Nanobody changes against a bacterial S23 ribosomal protein

Target, the bacterial S23 ribosomal protein: MSNFRNLLIWQKAMALVTRIYTATGSFPKEEMFGLTSQIRRCGVSIPSNIAEGYGRSANAEMIRFLNIATGSLFELQTQLEIAYNVSYISEEIFNNLIQDTRELEIMLVSFTNKIKQRN

Starting nanobody, numbered sequentially like the target: EVQLLESGGGLVQPGGSLRLSCAASGRAISSLYMAWFRQAPGKERELVSEISRAGKTDYADSVKGRFTISRDNSKNTLYLQMNSLKPEDTAVYYCNAIYPGESGNKEYWGQGTLVTVSS

Structure prediction before any mutation:
Amino acid sequence: MSNFRNLLIWQKAMALVTRIYTATGSFPKEEMFGLTSQIRRCGVSIPSNIAEGYGRSANAEMIRFLNIATGSLFELQTQLEIAYNVSYISEEIFNNLIQDTRELEIMLVSFTNKIKQRN
Amino acid sequence: EVQLLESGGGLVQPGGSLRLSCAASGRAISSLYMAWFRQAPGKERELVSEISRAGKTDYADSVKGRFTISRDNSKNTLYLQMNSLKPEDTAVYYCNAIYPGESGNKEYWGQGTLVTVSS
């Protein structure tokens, strides 16, 4: 059985989710079913799709789920910028989170390209 | 519940064209990650083309410049325009949709439509 838990991209994504929950914990109560929920959903989607893709036997299906994870990462980056623009997170928190997402983005793209080259 | 119904397959000579259609029901196609896969006899299923919820398209190298994926949100239909067809394109073509849910992805497949490219 494949063990996605050993993947650095999965571990980084899981750590990012923890930071996302911490950062959104102080959002206004009225956002609980709005921006807070949306940001948390995008965050959770990233490691979930990495894990699901790694469990697929066909490289084409693995690549597709990795691409979905990457798409969720882009949505998260957008939503974090919205949160910053409406002053729900400080510039320092925003910059730290965005840097984390960019590091994960580079690793995801690199990993996906390596899978594509095996075909 | 999403249902996918493909049509448009058939017999065509090399160099010819076909347009495949995939009518979706149950959810708006704009909320789905849609794709075309194909499976030739004795080979593994392969991703041919995909379109993200935002409309970003991607193609397998073997079909780039010859195939075009598109969608019509008002008809809830995904298309694959296949030009300059080659015998190597002979396969059963499958429509695929992924709905990214909070408790995991839900994946849907059509029944497939046969494309035969033969002189």
């Amino acid at each position: 059985m494949s063990n996605f838990r050993n993947l650095l991209i999965w571990q980084k994504a899981m750590a990012l989710v923890t930071r996302i929950y911490t950062a959104t914990g102080s959002f206004p109560k009225e956002e609980m079913f709005g921006l807070t929920s949306q940001i948390r959903r995008c965050g959770v989607s990233i490691p979930s799709n990495i894990a699901e893709g790694y469990g697929r036997s066909a490289n084409a299906e693995m690549i597709r789920f990795l691409n979905i994870a990457t798409g969720s990462l882009f949505e998260l980056q957008t939503q974090l910028e919205i949160a910053y623009n409406v002053s729900y997170i400080s510039e320092e928190i925003f910059n730290n989170l965005i840097q984390d997402t960019r590091e994960l983005e580079i690793m995801l793209v690199s990993f996906t390209n390596k899978i594509k080259q095996r075909n | 519940e999403v249902q996918l119904l493909e049509s448009g397959g058939g017999l065509v000579q090399p160099g010819g064209s076909l347009r495949l259609s995939c009518a979706a029901s149950g959810r708006a196609i704009s909320s789905l990650y849609m794709a075309w896969f194909r499976q030739a006899p004795g080979k593994e299923r392969e991703l041919v083309s995909e379109i993200s919820r935002a409309g970003k398209t991607d193609y397998a190298d073997s079909v780039k410049g010859r195939f075009t994926i598109s969608r019509d949100n008002s008809k809830n239909t995904l298309y694959l325009q296949m030009n300059s067809l080659k015998p190597e394109d002979t396969a059963v073509y499958y429509c695929n949709a992924i709905y990214p849910g909070e408790s995991g992805n839900k994946e849907y497949w059509g029944q497939g439509t046969l494309v035969t490219v033969s002189s």

All structures and effects described here come from computer predictions, and none has been confirmed by experiment.

1. The first mutant is p.Pro100Gln, in the binder's CDR3, where the proline has no stable contact with the target. The change is expected to help and is kept. Gln100 hydrogen-bonds to the target's Ser45, probably because its longer, polar side chain offers bonding groups that proline lacks.

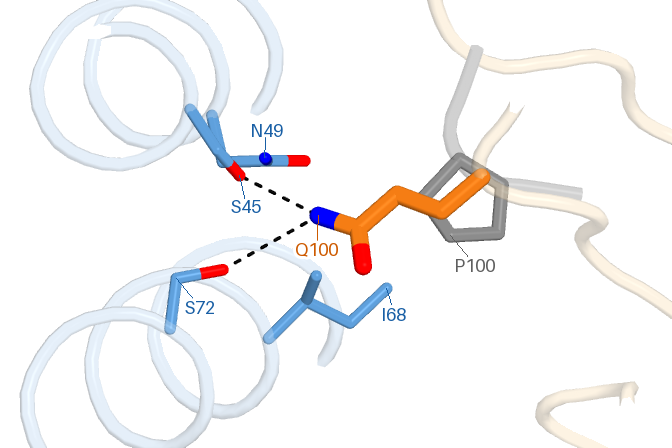
The site of p.Pro100Gln, with the old side chain in gray, the new one in orange, and target Ser45, Asn49, Ile68 and Ser72 in blue. Dashes in these pictures mark polar contacts in a single prediction; some don't hold up in repeat predictions, and the text doesn't count them.

2. Two CDR2 changes come together in p.Glu50Asp/p.Lys56Tyr. Glu50 hydrogen-bonds to target Asn67, while Lys56 has no lasting partner. The predicted effect is positive, and both are carried forward. Asp50 keeps that bond and adds a salt bridge to target Arg64, and Tyr56 rests against target Phe74. Binder Ala35 and Leu47 also settle against that arginine. Either the charge pair or the aromatic contact could account for the gain.

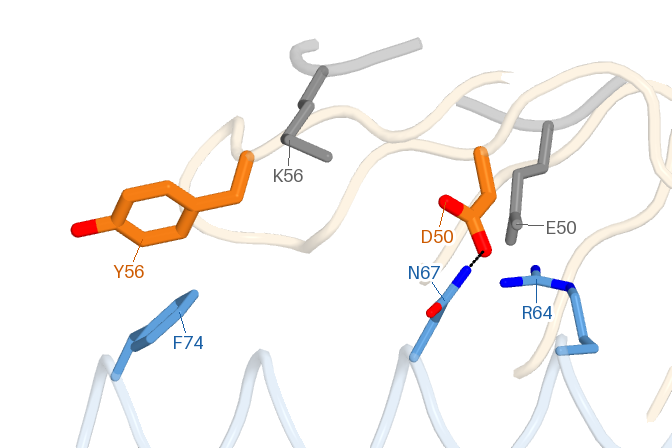
The changes p.Glu50Asp/p.Lys56Tyr beside target Arg64, Asn67 and Phe74.

3. In p.Gln100His, the binder gives up the glutamine bonded to target Ser45. This is expected to hurt, so Gln100 stays. Histidine lies against Ser45 and makes a backbone hydrogen bond to target Arg41, but its rigid ring seems less able to aim a polar group at the serine.

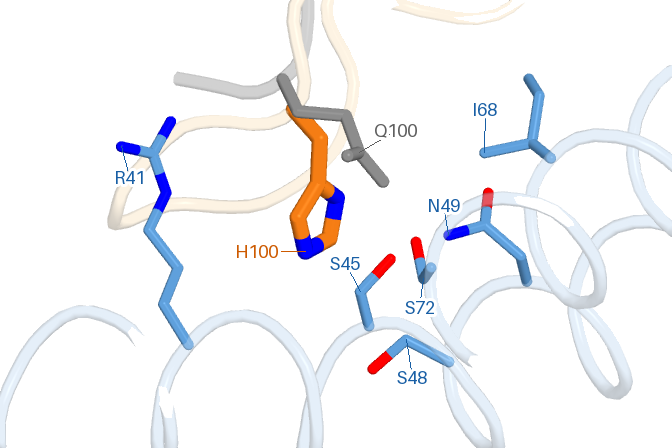
The change p.Gln100His, with target Arg41, Ser45 and Asn49.

4. Next, p.Asn105Ile replaces a CDR3 asparagine that hydrogen-bonds to target Asn49 and Glu52. Its predicted effect is negative. Isoleucine touches the target's Glu52 and Phe65, but nonpolar contact apparently cannot repay the lost bonds.

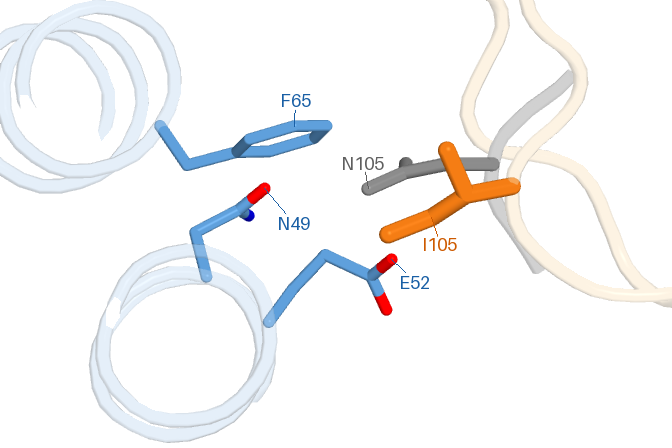
Target Asn49, Glu52 and Phe65 around p.Asn105Ile.

5. The mutant p.Glu107Arg reverses a CDR3 charge that pairs with target Arg56 and sits near the like-charged target Glu61. Compared with the best design so far, it is expected to hurt. Arg107 bridges to Glu61 but now faces the positive Arg56, suggesting that the original pairing is the more valuable one.

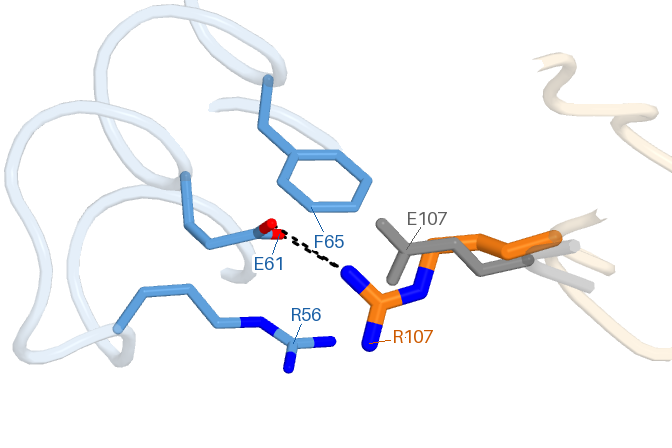
The change p.Glu107Arg, with target Arg56, Glu61 and Phe65.

6. With p.Ile98Val, a CDR3 side chain lying against target Arg64, Phe65 and Ile68 loses a carbon. The predicted effect is positive, and valine is retained. It still meets Phe65 and Ile68, and binder Tyr59 gains a backbone hydrogen bond to target Lys116. The smaller residue may let the nanobody seat more comfortably.

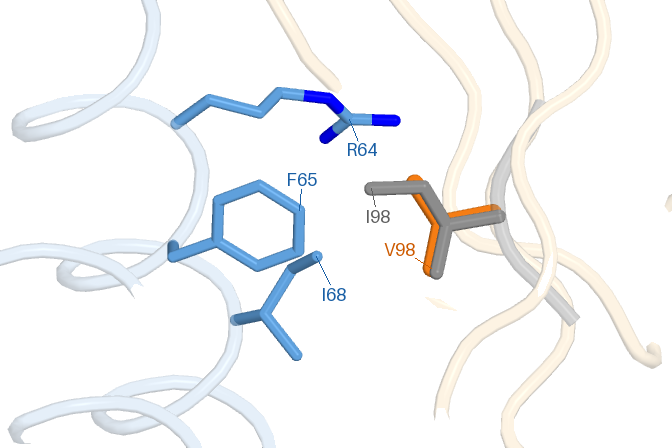
The change p.Ile98Val beside target Arg64, Phe65 and Ile68.

7. The pair p.Asp50Glu/p.Arg53Lys preserves both CDR2 charges. Asp50 engages target Arg64 and Asn67, and Arg53 forms a salt bridge with target Glu75. Together the changes are expected to hurt badly. Glu50 keeps the aspartate's contacts, but Lys53 only grazes Glu75, and binder Tyr33, Asp58 and Tyr59 lose contacts with the target. Matching charge evidently does not guarantee matching geometry, though neither change can be blamed alone.

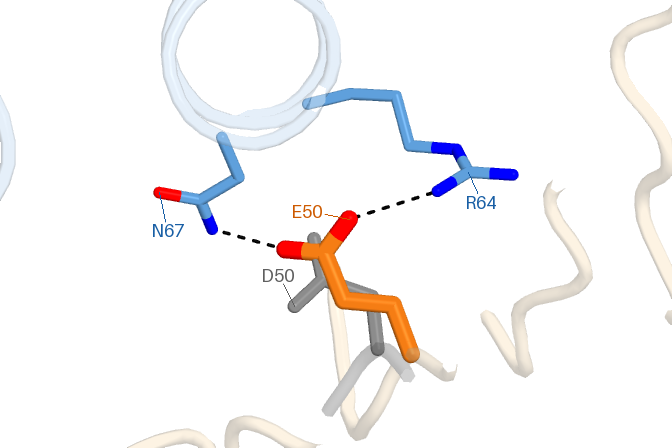
The p.Asp50Glu change, with target Arg64 and Asn67.

8. On its own, p.Arg53Tyr replaces the arginine paired with target Glu75. The predicted effect is negative. Tyrosine leans on the glutamate without bonding to it, and binder Tyr33 and Tyr59 lose their bonds to target Glu75 and Lys116, respectively. The acidic group probably needs a polar interaction more than simple contact.

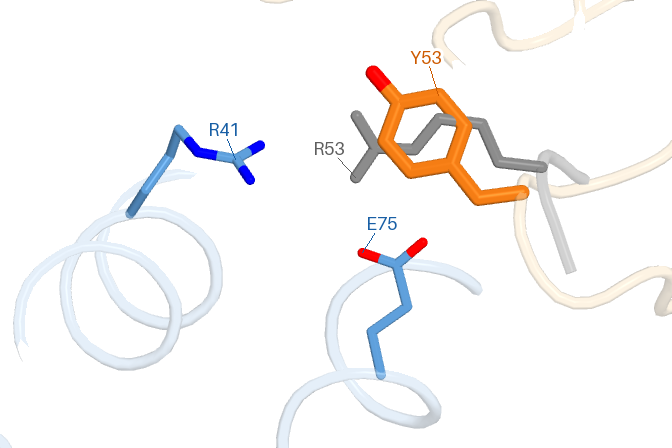
Target Arg41 and Glu75 near p.Arg53Tyr.

9. In CDR1, p.Tyr33Asp removes a ring that touches target Ile68 and hydrogen-bonds to target Glu75; the residue also has a backbone bond to target Arg64. This change is expected to help and joins the best design so far. Asp33 loses only the Glu75 bond, while binder Asp50 closes against Arg64 and binder Tyr56 against target Asn67 and Thr70. Less bulk may allow CDR2 to approach more closely.

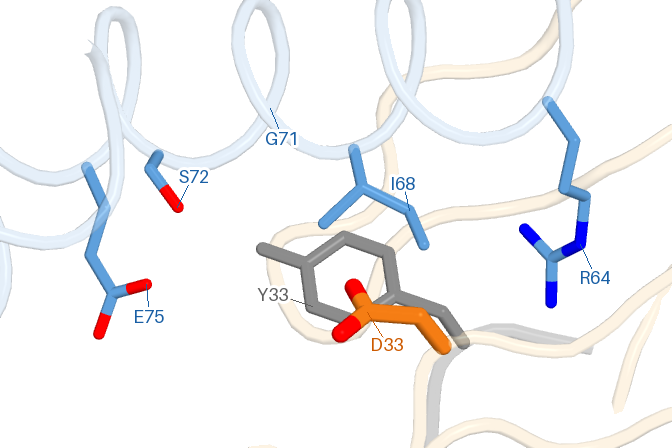
The change p.Tyr33Asp, with target Arg64, Ile68 and Glu75.

10. The mutant p.Val98Pro alters the valine nestled against target Phe65 and Ile68. Its predicted effect is strongly negative. Proline keeps only the Phe65 contact, binder Arg53 loses its salt bridge, and binder Gln100 loses its bonds to target Ser45 and Asn49. Such scattered losses suggest that proline distorts the backbone and shifts the fit.

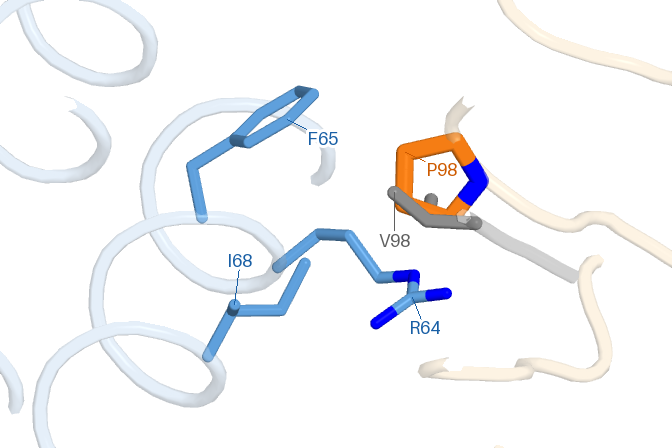
Target Arg64, Phe65 and Ile68 around p.Val98Pro.

11. Trimming the side chain with p.Asn105Ala removes the amide bonded to target Asn49 and Glu52. This is expected to hurt. Alanine finds no consistent partner, and binder Gln100 also lets go of target Ser45. Both isoleucine and alanine fall short, pointing to a need for hydrogen bonding here.

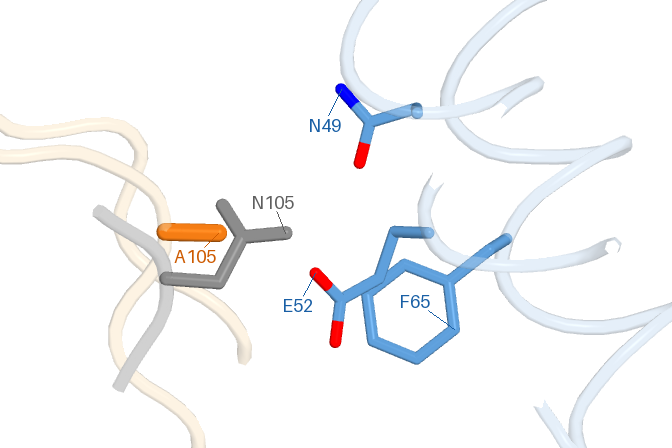
The change p.Asn105Ala, with target Asn49, Glu52 and Phe65.

12. In p.Ser52Ala, the binder loses the hydroxyl of a CDR2 serine that just brushes target Gly71. The predicted effect is about neutral, and serine stays. Alanine makes the same faint contact, so the hydroxyl seems to contribute little.

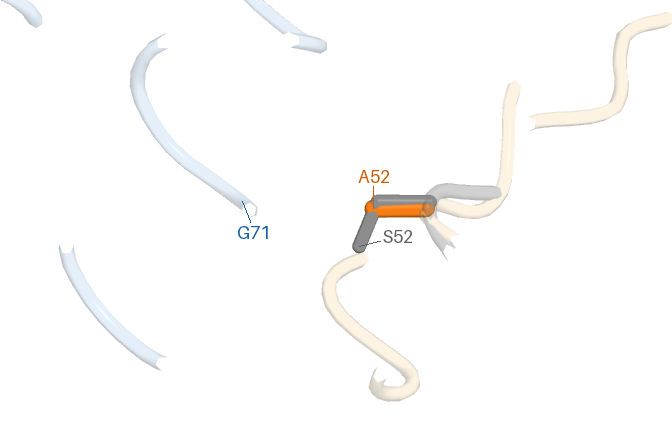
The change p.Ser52Ala next to target Gly71.

13. The change p.Ala35Tyr enlarges a small CDR1 residue tucked against target Arg64. It is expected to hurt severely. The mutant has no reliably predicted binding position, so its contacts cannot be read, but there is probably no room for a ring beside the arginine.

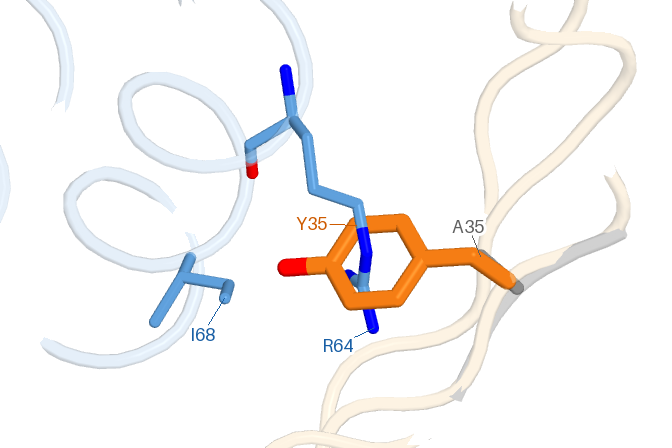
The p.Ala35Tyr mutant overlaid on the earlier design's pose, with target Arg64 and Ile68.

14. With p.Val98Ala, the side chain that meets target Phe65 and Ile68 shrinks further. The predicted effect is negative. Alanine only skims target Arg64 and Ile68, and new contacts elsewhere do not appear to compensate. This hydrophobic spot seems to suit valine's size, with isoleucine too large and alanine too small.

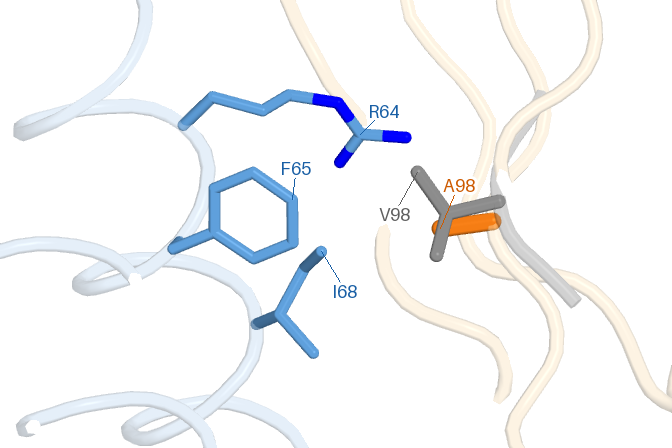
The change p.Val98Ala beside target Arg64, Phe65 and Ile68.

15. Next, p.Arg53His exchanges the salt-bridging partner of target Glu75. It is expected to make little difference, and arginine is kept. Histidine both touches and hydrogen-bonds to the glutamate, suggesting that a well-placed donor can stand in for a full positive charge.

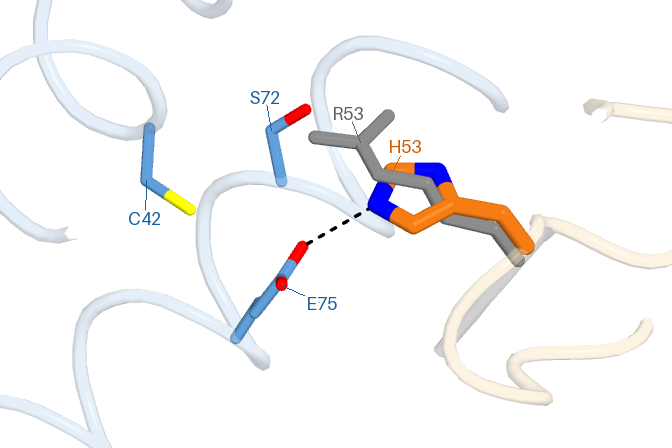
Target Cys42, Ser72 and Glu75 around p.Arg53His.

16. The double mutant p.Asp50Gln/p.Arg53Ala neutralizes Asp50, which engages target Arg64 and Asn67, and Arg53, which pairs with target Glu75. The predicted effect is negative. Gln50 still bonds to Asn67 and reaches the backbone of Arg64, while Ala53 has no persistent contact. Losing the salt bridges is the likely cost, although their shares cannot be separated.

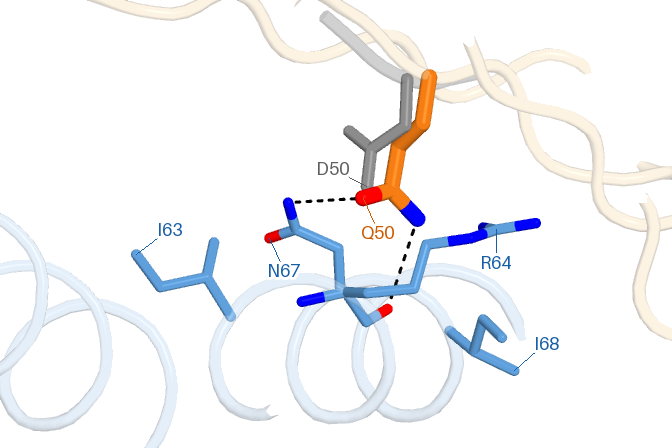
The p.Asp50Gln change, with target Ile63, Arg64, Asn67 and Ile68.

17. At the base of CDR3, p.Asn96Tyr replaces an asparagine hydrogen-bonded to target Arg64. This is expected to hurt. The ring lies against the arginine without making that bond, so a compact acceptor probably serves better than added bulk.

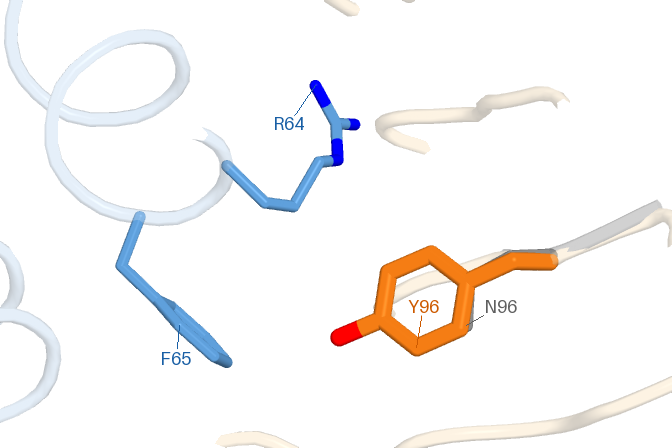
The change p.Asn96Tyr beside target Arg64 and Phe65.

18. The mutant p.Tyr56Glu swaps out a CDR2 ring that now spans target Asn67, Thr70, Gly71 and Phe74. Here the predicted effect is negative. Glutamate reaches only Phe74, and binder Asp50 sits less snugly against target Arg64. A broad aromatic face seems to cover this patch better than a narrow, charged chain.

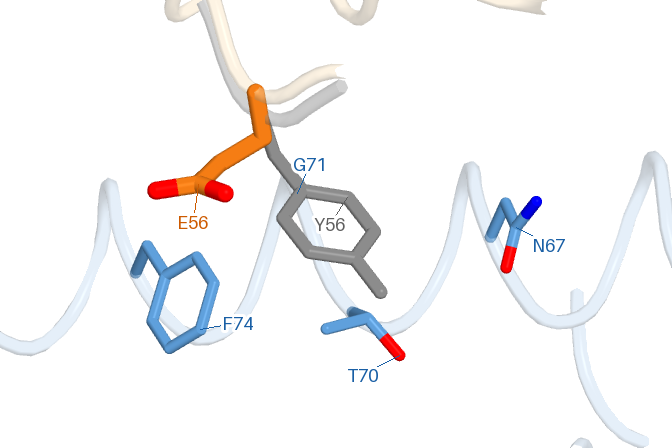
Target Asn67, Thr70, Gly71 and Phe74 around p.Tyr56Glu.

19. In p.Asp33Tyr/p.Gln100Val, tyrosine returns in place of the aspartate beside target Arg64 and Ile68, and valine replaces the glutamine bonded to target Ser45 and Asn49. The combination is expected to hurt. Tyr33 bonds to target Glu75 and the backbone of target Ser72, but the closer CDR2 contacts gained with Asp33 disappear, and Val100 hardly reaches the target. Both changes may contribute.

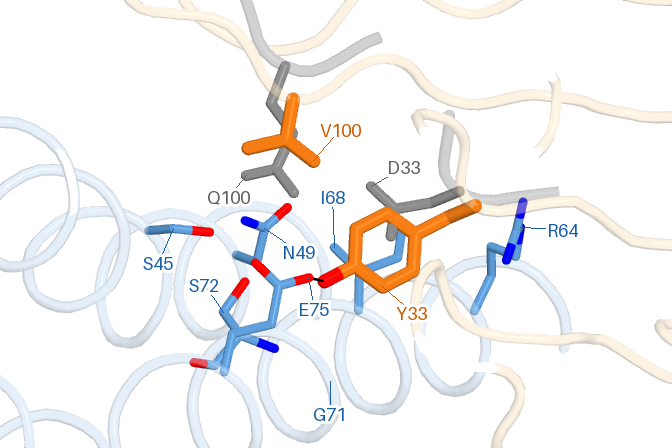
The changes p.Asp33Tyr/p.Gln100Val, with target Ser45, Asn49, Arg64, Ile68, Ser72 and Glu75.

The best design overall is mutant 9, carrying p.Tyr33Asp/p.Glu50Asp/p.Lys56Tyr/p.Ile98Val/p.Pro100Gln. It is predicted to be far better than the starting nanobody, and its interface is modelled with confidence.

Final sequence: EVQLLESGGGLVQPGGSLRLSCAASGRAISSLDMAWFRQAPGKERELVSDISRAGYTDYADSVKGRFTISRDNSKNTLYLQMNSLKPEDTAVYYCNAVYQGESGNKEYWGQGTLVTVSS

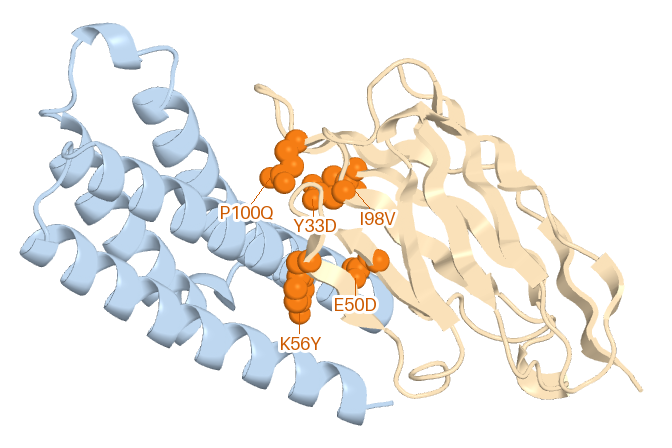
The whole final complex, with the target in pale blue, the binder in pale orange and the side chains that differ from the start as orange spheres.

The predictions favor a binder built closely around the target's helical Arg64 and neighboring Asn67. On the nanobody, that means compact residues at Asp33 and Ala35, an acid at Asp50 and a small hydrogen-bond acceptor at Asn96, with framework Phe37 and Leu47 also lying against the arginine. Binder Val98 suits the target's hydrophobic Phe65 and Ile68, and aromatic Tyr56 suits the stretch from target Asn67 to Phe74.

Around this core, the predictions favor well-placed polar partners: binder Gln100 and Asn105 for target Ser45, Asn49 and Glu52, arginine or histidine at binder position 53 for target Glu75, and binder Glu107 for target Arg56. Binder Asp58 and Glu102 form further salt bridges, to target Lys116 and Arg41, but were never varied. The predictions weigh against bulky rings at binder positions 33, 35 and 96, proline or alanine at 98, nonpolar residues at 105, glutamate at 56 and charge reversal at 107.